Designing a minibinder for a Mor transcription activator family protein

The site on this Mor transcription activator family protein, from Thermodesulfobacteriota, poses a mixed chemical problem. Aromatic side chains lie among charged ones, and much of the surface is loop, including a long C-terminal tail. A binder has to cover the nonpolar patches while finding partners for the polar groups it takes out of water. The structures and binding outcomes described here are all predictions, with no experimental affinity data behind them.

Target sequence: MTKWHEYIKIEDLPEDYQLMAGSIGLENVIKLTNDLPKVYIYLKGADKLFLPAKRQYILDAFAQAGPDNKFRPRKVALETGLSVDYVYKLLNESSGPKPKQDEFNFD

Starting minibinder, 92 residues: SKKRKKVKVEIVNEELFEKDEEAQKLIEKIKELLEKGEFKKAVEELKKSKLGKYEPFALRKEGDKIVLNILFVLDKEDDDKNIFIRMERDLN

The predicted pose of the binder on its target:
Amino acid sequence: MTKWHEYIKIEDLPEDYQLMAGSIGLENVIKLTNDLPKVYIYLKGADKLFLPAKRQYILDAFAQAGPDNKFRPRKVALETGLSVDYVYKLLNESSGPKPKQDEFNFD
Amino acid sequence: SKKRKKVKVEIVNEELFEKDEEAQKLIEKIKELLEKGEFKKAVEELKKSKLGKYEPFALRKEGDKIVLNILFVLDKEDDDKNIFIRMERDLN
């Protein structure tokens, strides 16, 4: 975000930095170098790395669905990159109350 | 002895629901259990239900309401053939 950033030429960067700049943009590459200098990071596939978030998104989408916000299993499968069978398995496994906070103690 | 409360029922693909007598009987039974405040019995009935299809459900507290969402899956490959049911009851 500084004036000297405008003088950075992507072709002068090491090859792996050029790949990052092509993927996330030079500004974000610069931010990473400032925030995480001298750190080795192995980037896992996004589908495995973010599975817990994808699972929670699906569970919440189903629990919060209504007539005006229809729950569409194939749509959420596409959005998350998960199979439709996985979505249905997840919803079936998660049916019912959580063991430690039993919502059925309302009486 | 338990306080009975009205349950609001909202149905997506009601045309398909009206052709499925077994789903209608199950939903009426669940609705009555929710009206009586017998939430655990409603969950047990849904878990025992075998209509030959996937029937995921979620029961949760939403502010001052109890919300039960149920999905009757007729065709895993076609979201437009699912029957979705939302039931709401005031908690108190």
């Amino acid at each position: 975000m500084t004036k000297w950033h405008e003088y950075i030429k992507i072709e002068d960067l090491p090859e792996d930095y050029q790949l990052m700049a092509g993927s996330i943009g030079l500004e974000n590459v610069i931010k990473l170098t400032n925030d995480l200098p001298k750190v080795y990071i192995y980037l896992k596939g996004a589908d495995k790395l973010f599975l817990p978030a994808k699972r929670q998104y699906i569970l919440d989408a189903f629990a919060q669905a209504g007539p005006d916000n229809k729950f569409r299993p194939r749509k959420v499968a596409l959005e998350t990159g998960l199979s439709v069978d996985y979505v249905y398995k997840l919803l079936n496994e998660s049916s019912g109350p959580k063991p430690k906070q039993d919502e059925f103690n309302f009486d | 002895s338990k306080k009975r409360k009205k349950v609001k029922v909202e149905i997506v693909n009601e045309e398909l629901f009206e052709k499925d007598e077994e789903a209608q009987k199950l939903i009426e039974k669940i609705k009555e259990l929710l009206e009586k405040g017998e939430f655990k019995k409603a969950v047990e009935e849904l878990k025992k239900s075998k209509l030959g299809k996937y029937e995921p459900f979620a029961l949760r507290k939403e502010g001052d309401k109890i919300v039960l969402n149920i999905l009757f899956v007729l065709d895993k490959e076609d979201d437009d053939k699912n029957i979705f049911i939302r039931m709401e009851r005031d908690l108190n």

In the starting complex, binder residues P56, A58, N69, L71 and F84 gather around target F62. A binder loop reaches target R74, D85 and Y88, while the second strand and third helix meet the target's tail. Each candidate is a mutation of the parent, the best design so far.

The first candidate is L71V, in the binder's third strand. What it does to predicted binding, relative to the parent, is reduce it sharply. L71 rests against target F62 and F71, whereas the valine variant cannot be placed reliably on the target. Valine is also hydrophobic but is shorter, so it probably fails to reach these rings. Leucine stays.

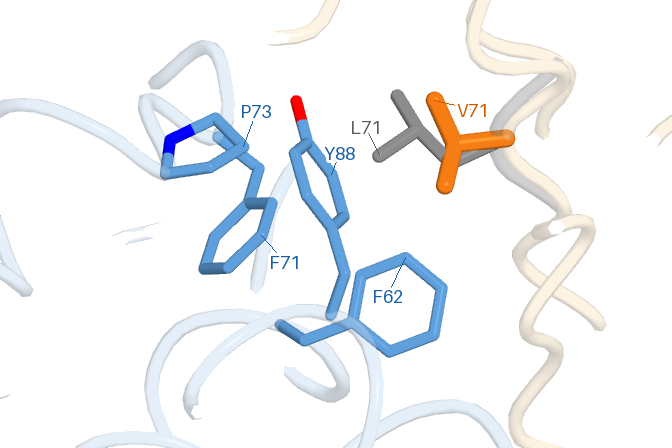
L71V near target F62, F71 and Y88, with the old side chain in gray, the new one in orange and target residues in blue. Each close-up shows one of several predicted models, with close polar atoms joined by dashes; the text counts only contacts that most of the models share.

N82F, in the loop before the binder's fourth strand, is likely a major setback. The parent's asparagine hydrogen-bonds to target Y88, and with phenylalanine no trustworthy binding arrangement emerges. Losing the polar partner or adding bulk could each be responsible. The mutation is dropped.

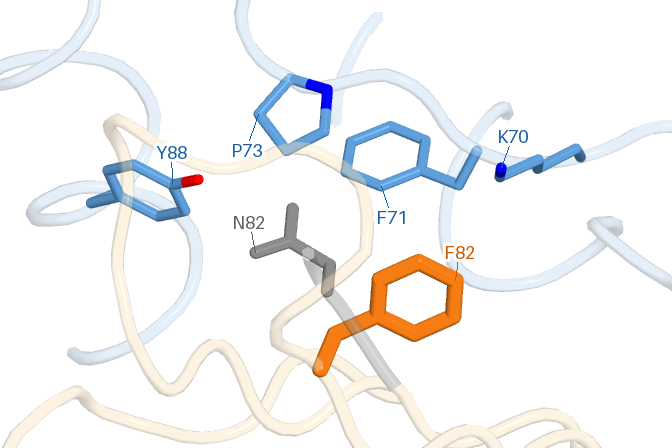
N82F, with the variant laid onto the parent's pose, beside target K70, F71, P73 and Y88.

Relative to the parent, L91F, near the binder's C-terminus, does not appreciably alter the modelled association. Leucine has no consistent target contact here. Phenylalanine reaches target F104, but binder L71 loses its contact with target F71. The gain and loss may cancel, and the parent is kept.

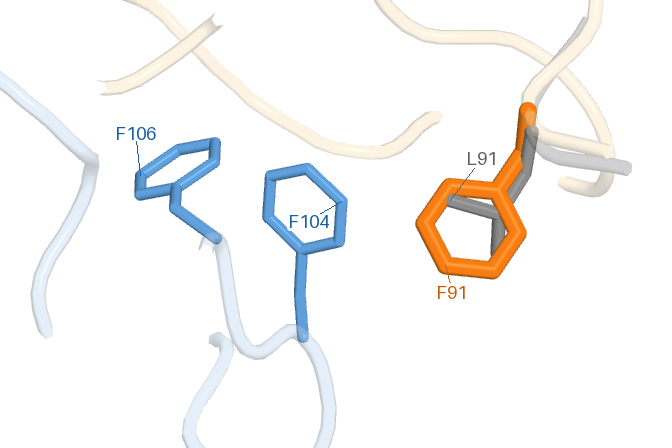
L91F beside target F104 and F106.

What the binder loop mutation K76P does to predicted binding is improve it. Lysine forms a salt bridge with target D85 and lies against target Y88, and proline keeps only the Y88 contact. Elsewhere, binder Y54 gains a hydrogen bond to target D85 and contact with target K89, and binder E55 gains a backbone hydrogen bond to target N92. Proline restricts the backbone and may settle the loop in a way that repays the lost salt bridge. The K76P design becomes the parent.

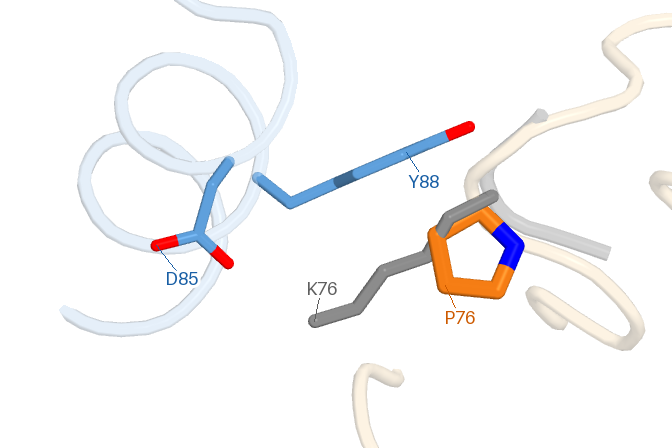
K76P beside target D85 and Y88.

F39Y, in the binder's third helix, is likely a wash. Phenylalanine touches target F106, while tyrosine touches both F104 and F106 of the target. The wider contact with the tail brings no evident benefit, so the mutation is not kept.

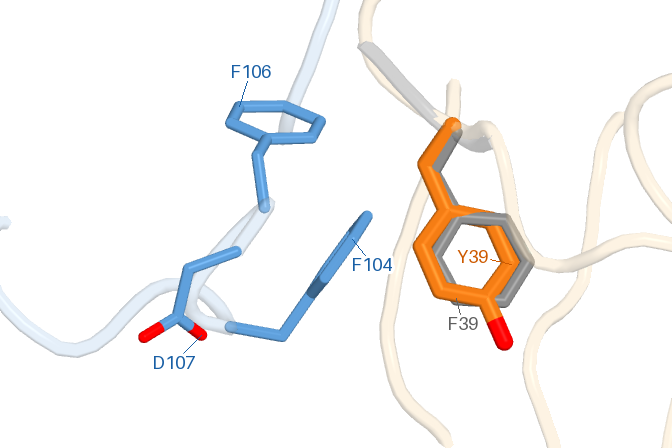
F39Y beside target F104, F106 and D107.

Relative to the parent, F57V, in the binder's second strand, weakens the computed association. Valine keeps the backbone hydrogen bonds to target S95 and G96 but gives up the ring's packing against them. Binder L59 also loses its backbone pairing with target G96 and K98, and binder Y54 leaves target K89, although binder P76 gains a backbone hydrogen bond to target Y88. The ring probably helps hold the tail alongside the strand, and it is retained.

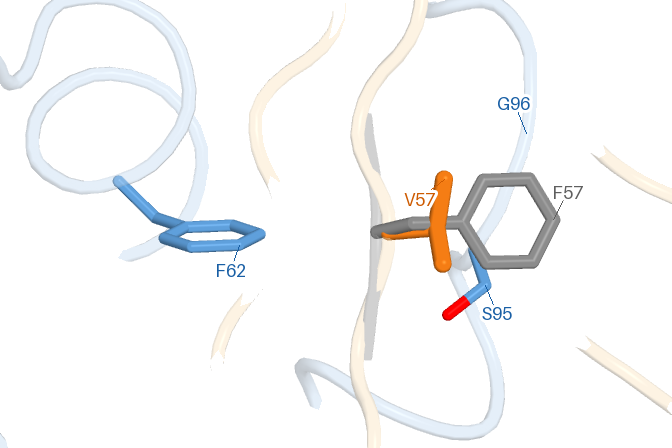
F57V beside target F62, S95 and G96.

What Y54L, in the loop before the binder's second strand, does to predicted binding is reduce it. Tyrosine hydrogen-bonds to target D85 and lies against target Y88, K89 and N92. Leucine makes no lasting contact, and the binder shifts. Binder V12 and N13 pick up target G66 and K70 respectively, binder F39 trades target F106 for F104, and binder V43 and F57 lose their packing against target P97 and S95. The ring may therefore help position the whole binder. Tyrosine stays.

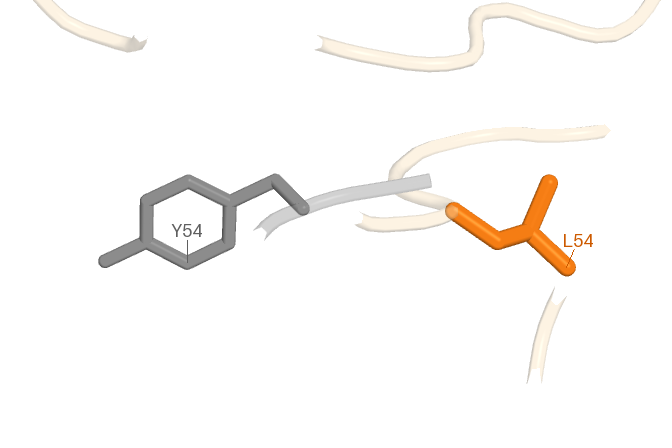
Y54L, with the parent laid onto the new pose and no target residue near enough to draw.

The binder loop mutation D75L is likely a large setback. Aspartate only grazes target Y88, yet the leucine variant has no dependable placement on the target. The contacts do not explain this, though aspartate often stabilizes turns and may help shape this loop. The parent stands.

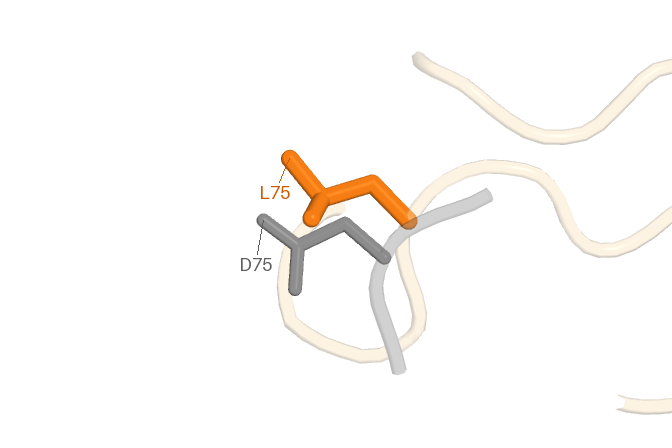
D75L, with no target residue near enough to draw.

Relative to the parent, N69L, in the binder's third strand, greatly weakens the predicted association. Asparagine hydrogen-bonds to the backbone of target F62, A63 and A65 and also packs against F62. Leucine merely touches target A63, while binder A58 and R60 lose their packing against target A63 and Q64 respectively. The two side chains are similar in size, but leucine probably covers polar backbone groups without satisfying them. Asparagine is kept.

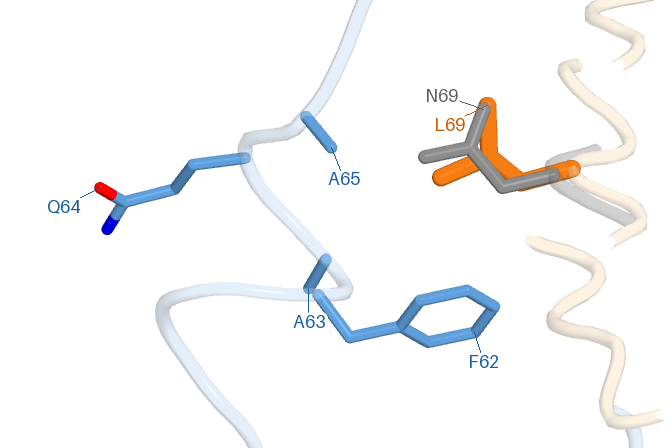
N69L beside target F62, A63, Q64 and A65.

What the binder loop mutation D79E does to modelled binding is improve it. Like aspartate, glutamate lies against target P73 and R74 and hydrogen-bonds to the R74 backbone, but it no longer touches target R72. Binder K61 gains contact with target F106, while the salt bridges from binder E77 to target R74 and from binder D80 to target R72 disappear. The extra methylene may allow a more comfortable hydrogen bond, though the contacts alone do not account for the gain. D79E joins K76P in the parent.

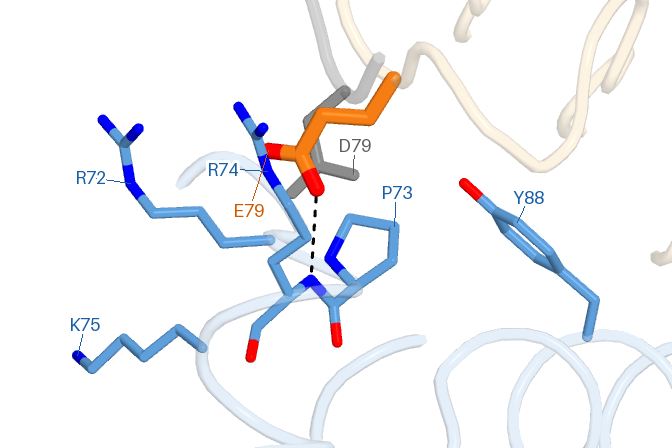
D79E beside target R72, P73, R74 and K75.

A58V, in the binder's second strand, is likely an improvement. Both side chains contact target F62, A63 and K98, so valine plausibly fills the same space more fully, and its branched shape suits a strand. Binder K61 gains a backbone hydrogen bond to target Q101, and binder I66 meets target F104. Contacts from binder K40, R60 and K61 to target D107, Q64 and F106 respectively are lost. The mutation is carried forward.

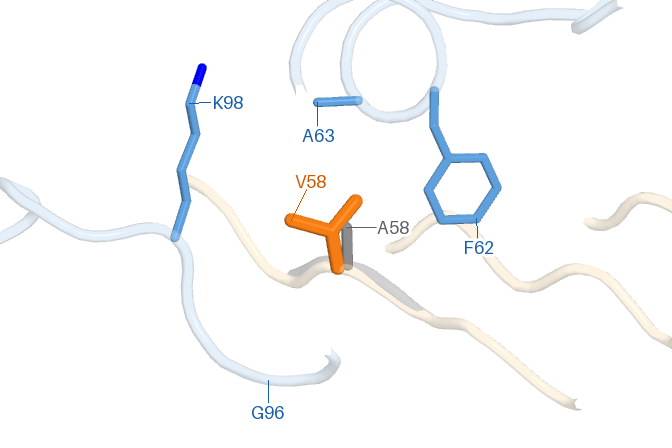
A58V beside target F62, A63, G96 and K98.

Relative to the parent, Y54W leaves the expected association about the same. Tryptophan at this binder loop position still lies against target Y88, K89 and N92, but lacks tyrosine's hydrogen bond and packing with target D85. That bond appears dispensable when another ring covers the helix. The parent is unchanged.

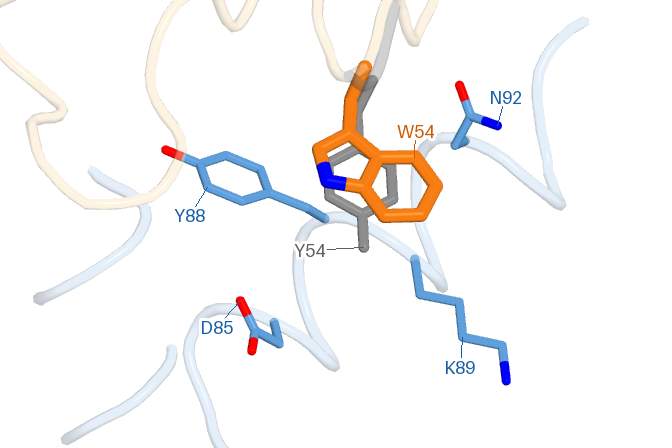
Y54W beside target D85, Y88, K89 and N92.

What the binder loop mutation E79Y does to predicted binding is reduce it severely. Tyrosine touches target R74 and V84, but loses glutamate's contact with target P73 and its hydrogen bond to the R74 backbone. Both acidic residues make that bond, which suggests that aromatic packing is a poor substitute for it. Glutamate stays.

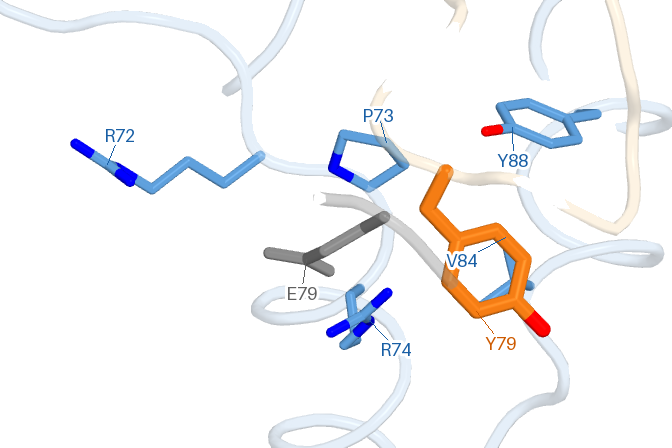
E79Y beside target P73, R74 and V84.

K61S, in the binder's second strand, is likely a serious setback. K61 makes a backbone hydrogen bond to target Q101, whereas serine only brushes target A63. The tail may be less well held, but earlier parents also lack that bond, so the size of the loss is not fully explained. The mutation is discarded.

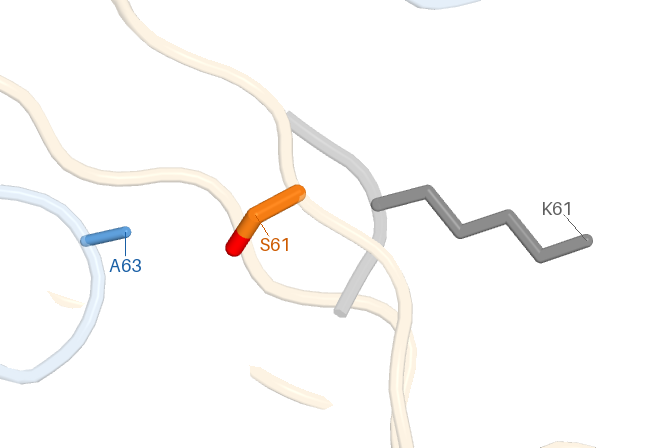
K61S, with the parent laid onto the new pose, near target A63.

Relative to the parent, R86W, in the binder's fourth strand, makes little difference to the computed association. Arginine's hydrogen bond to the backbone of target A65 gives way to tryptophan packing against target G66 and P67, and binder K40 regains target D107. This looks like an even exchange, and arginine remains.

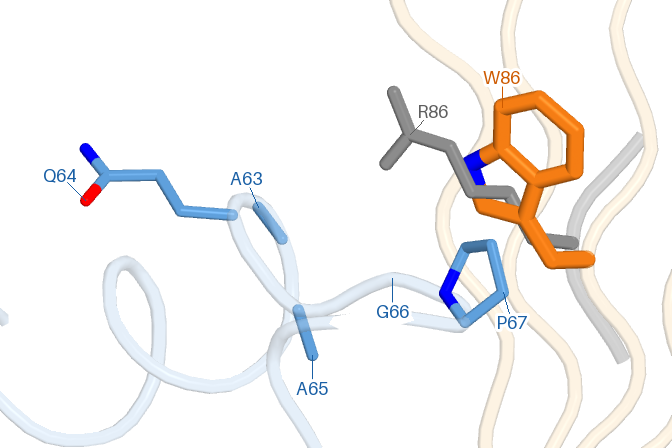
R86W beside target A65, G66 and P67.

What F39L, in the binder's third helix, does to predicted binding is essentially nothing. In this parent, phenylalanine only skims target F104 and N105. Leucine sits against F104, and binder E77 gains a backbone hydrogen bond to target R74. With tyrosine also neutral, the position seems tolerant. The parent is kept.

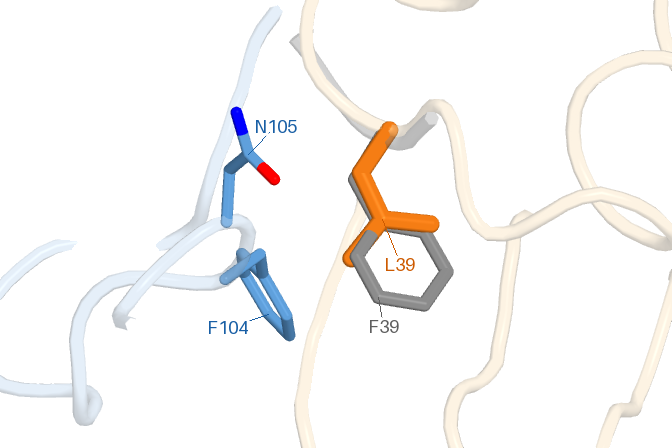
F39L beside target F104 and N105.

The binder loop mutation Y54H is likely a wash. Histidine keeps contact with target Y88 and N92, loses target D85 and K89, and hydrogen-bonds to N92, while binder E55 loses its backbone bond to that residue. Tyrosine, tryptophan and histidine fare alike where leucine falls short, which points to a flat ring as the useful feature. Tyrosine is retained.

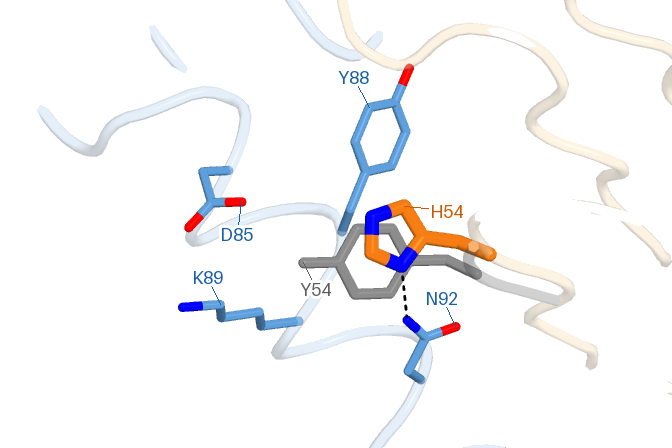
Y54H beside target D85, Y88, K89 and N92.

The best design overall is A58V/K76P/D79E. It is predicted to bind far better than the starting design, and its interface is modelled with confidence.

Final sequence: SKKRKKVKVEIVNEELFEKDEEAQKLIEKIKELLEKGEFKKAVEELKKSKLGKYEPFVLRKEGDKIVLNILFVLDPEDEDKNIFIRMERDLN

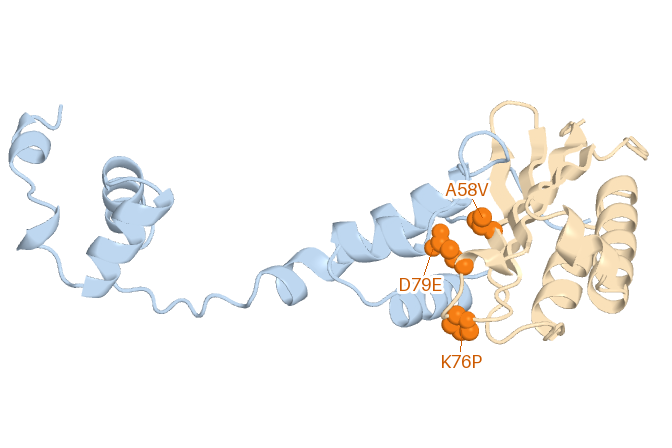
The final complex, with the target in pale blue, the binder in pale orange and the A58V/K76P/D79E side chains as orange spheres.

The predictions favor a close hydrophobic fit around target F62, with valine at binder position 58 and the reach of leucine at 71. They favor an aromatic ring at binder position 54, against target Y88 and N92, and phenylalanine at 57 and lysine at 61 where the binder's strand runs along the target's tail. The favored polar anchors are binder N69 for the backbone of target F62, A63 and A65, binder N82 for target Y88, and binder E79 for the backbone of target R74. In the binder loop carrying E79, proline is preferred at 76 and aspartate is worth keeping at 75.

The changes to avoid, by these predictions, are shortening binder residues 57, 61 or 71, removing the ring at 54, and putting hydrophobic or aromatic side chains in place of the polar ones at 69, 75, 79 or 82. Binder positions 39, 86 and 91 accept the substitutions tried but gain nothing from them. Individual salt bridges appear negotiable, while snug packing and hydrogen bonds at the anchoring positions are the features to preserve.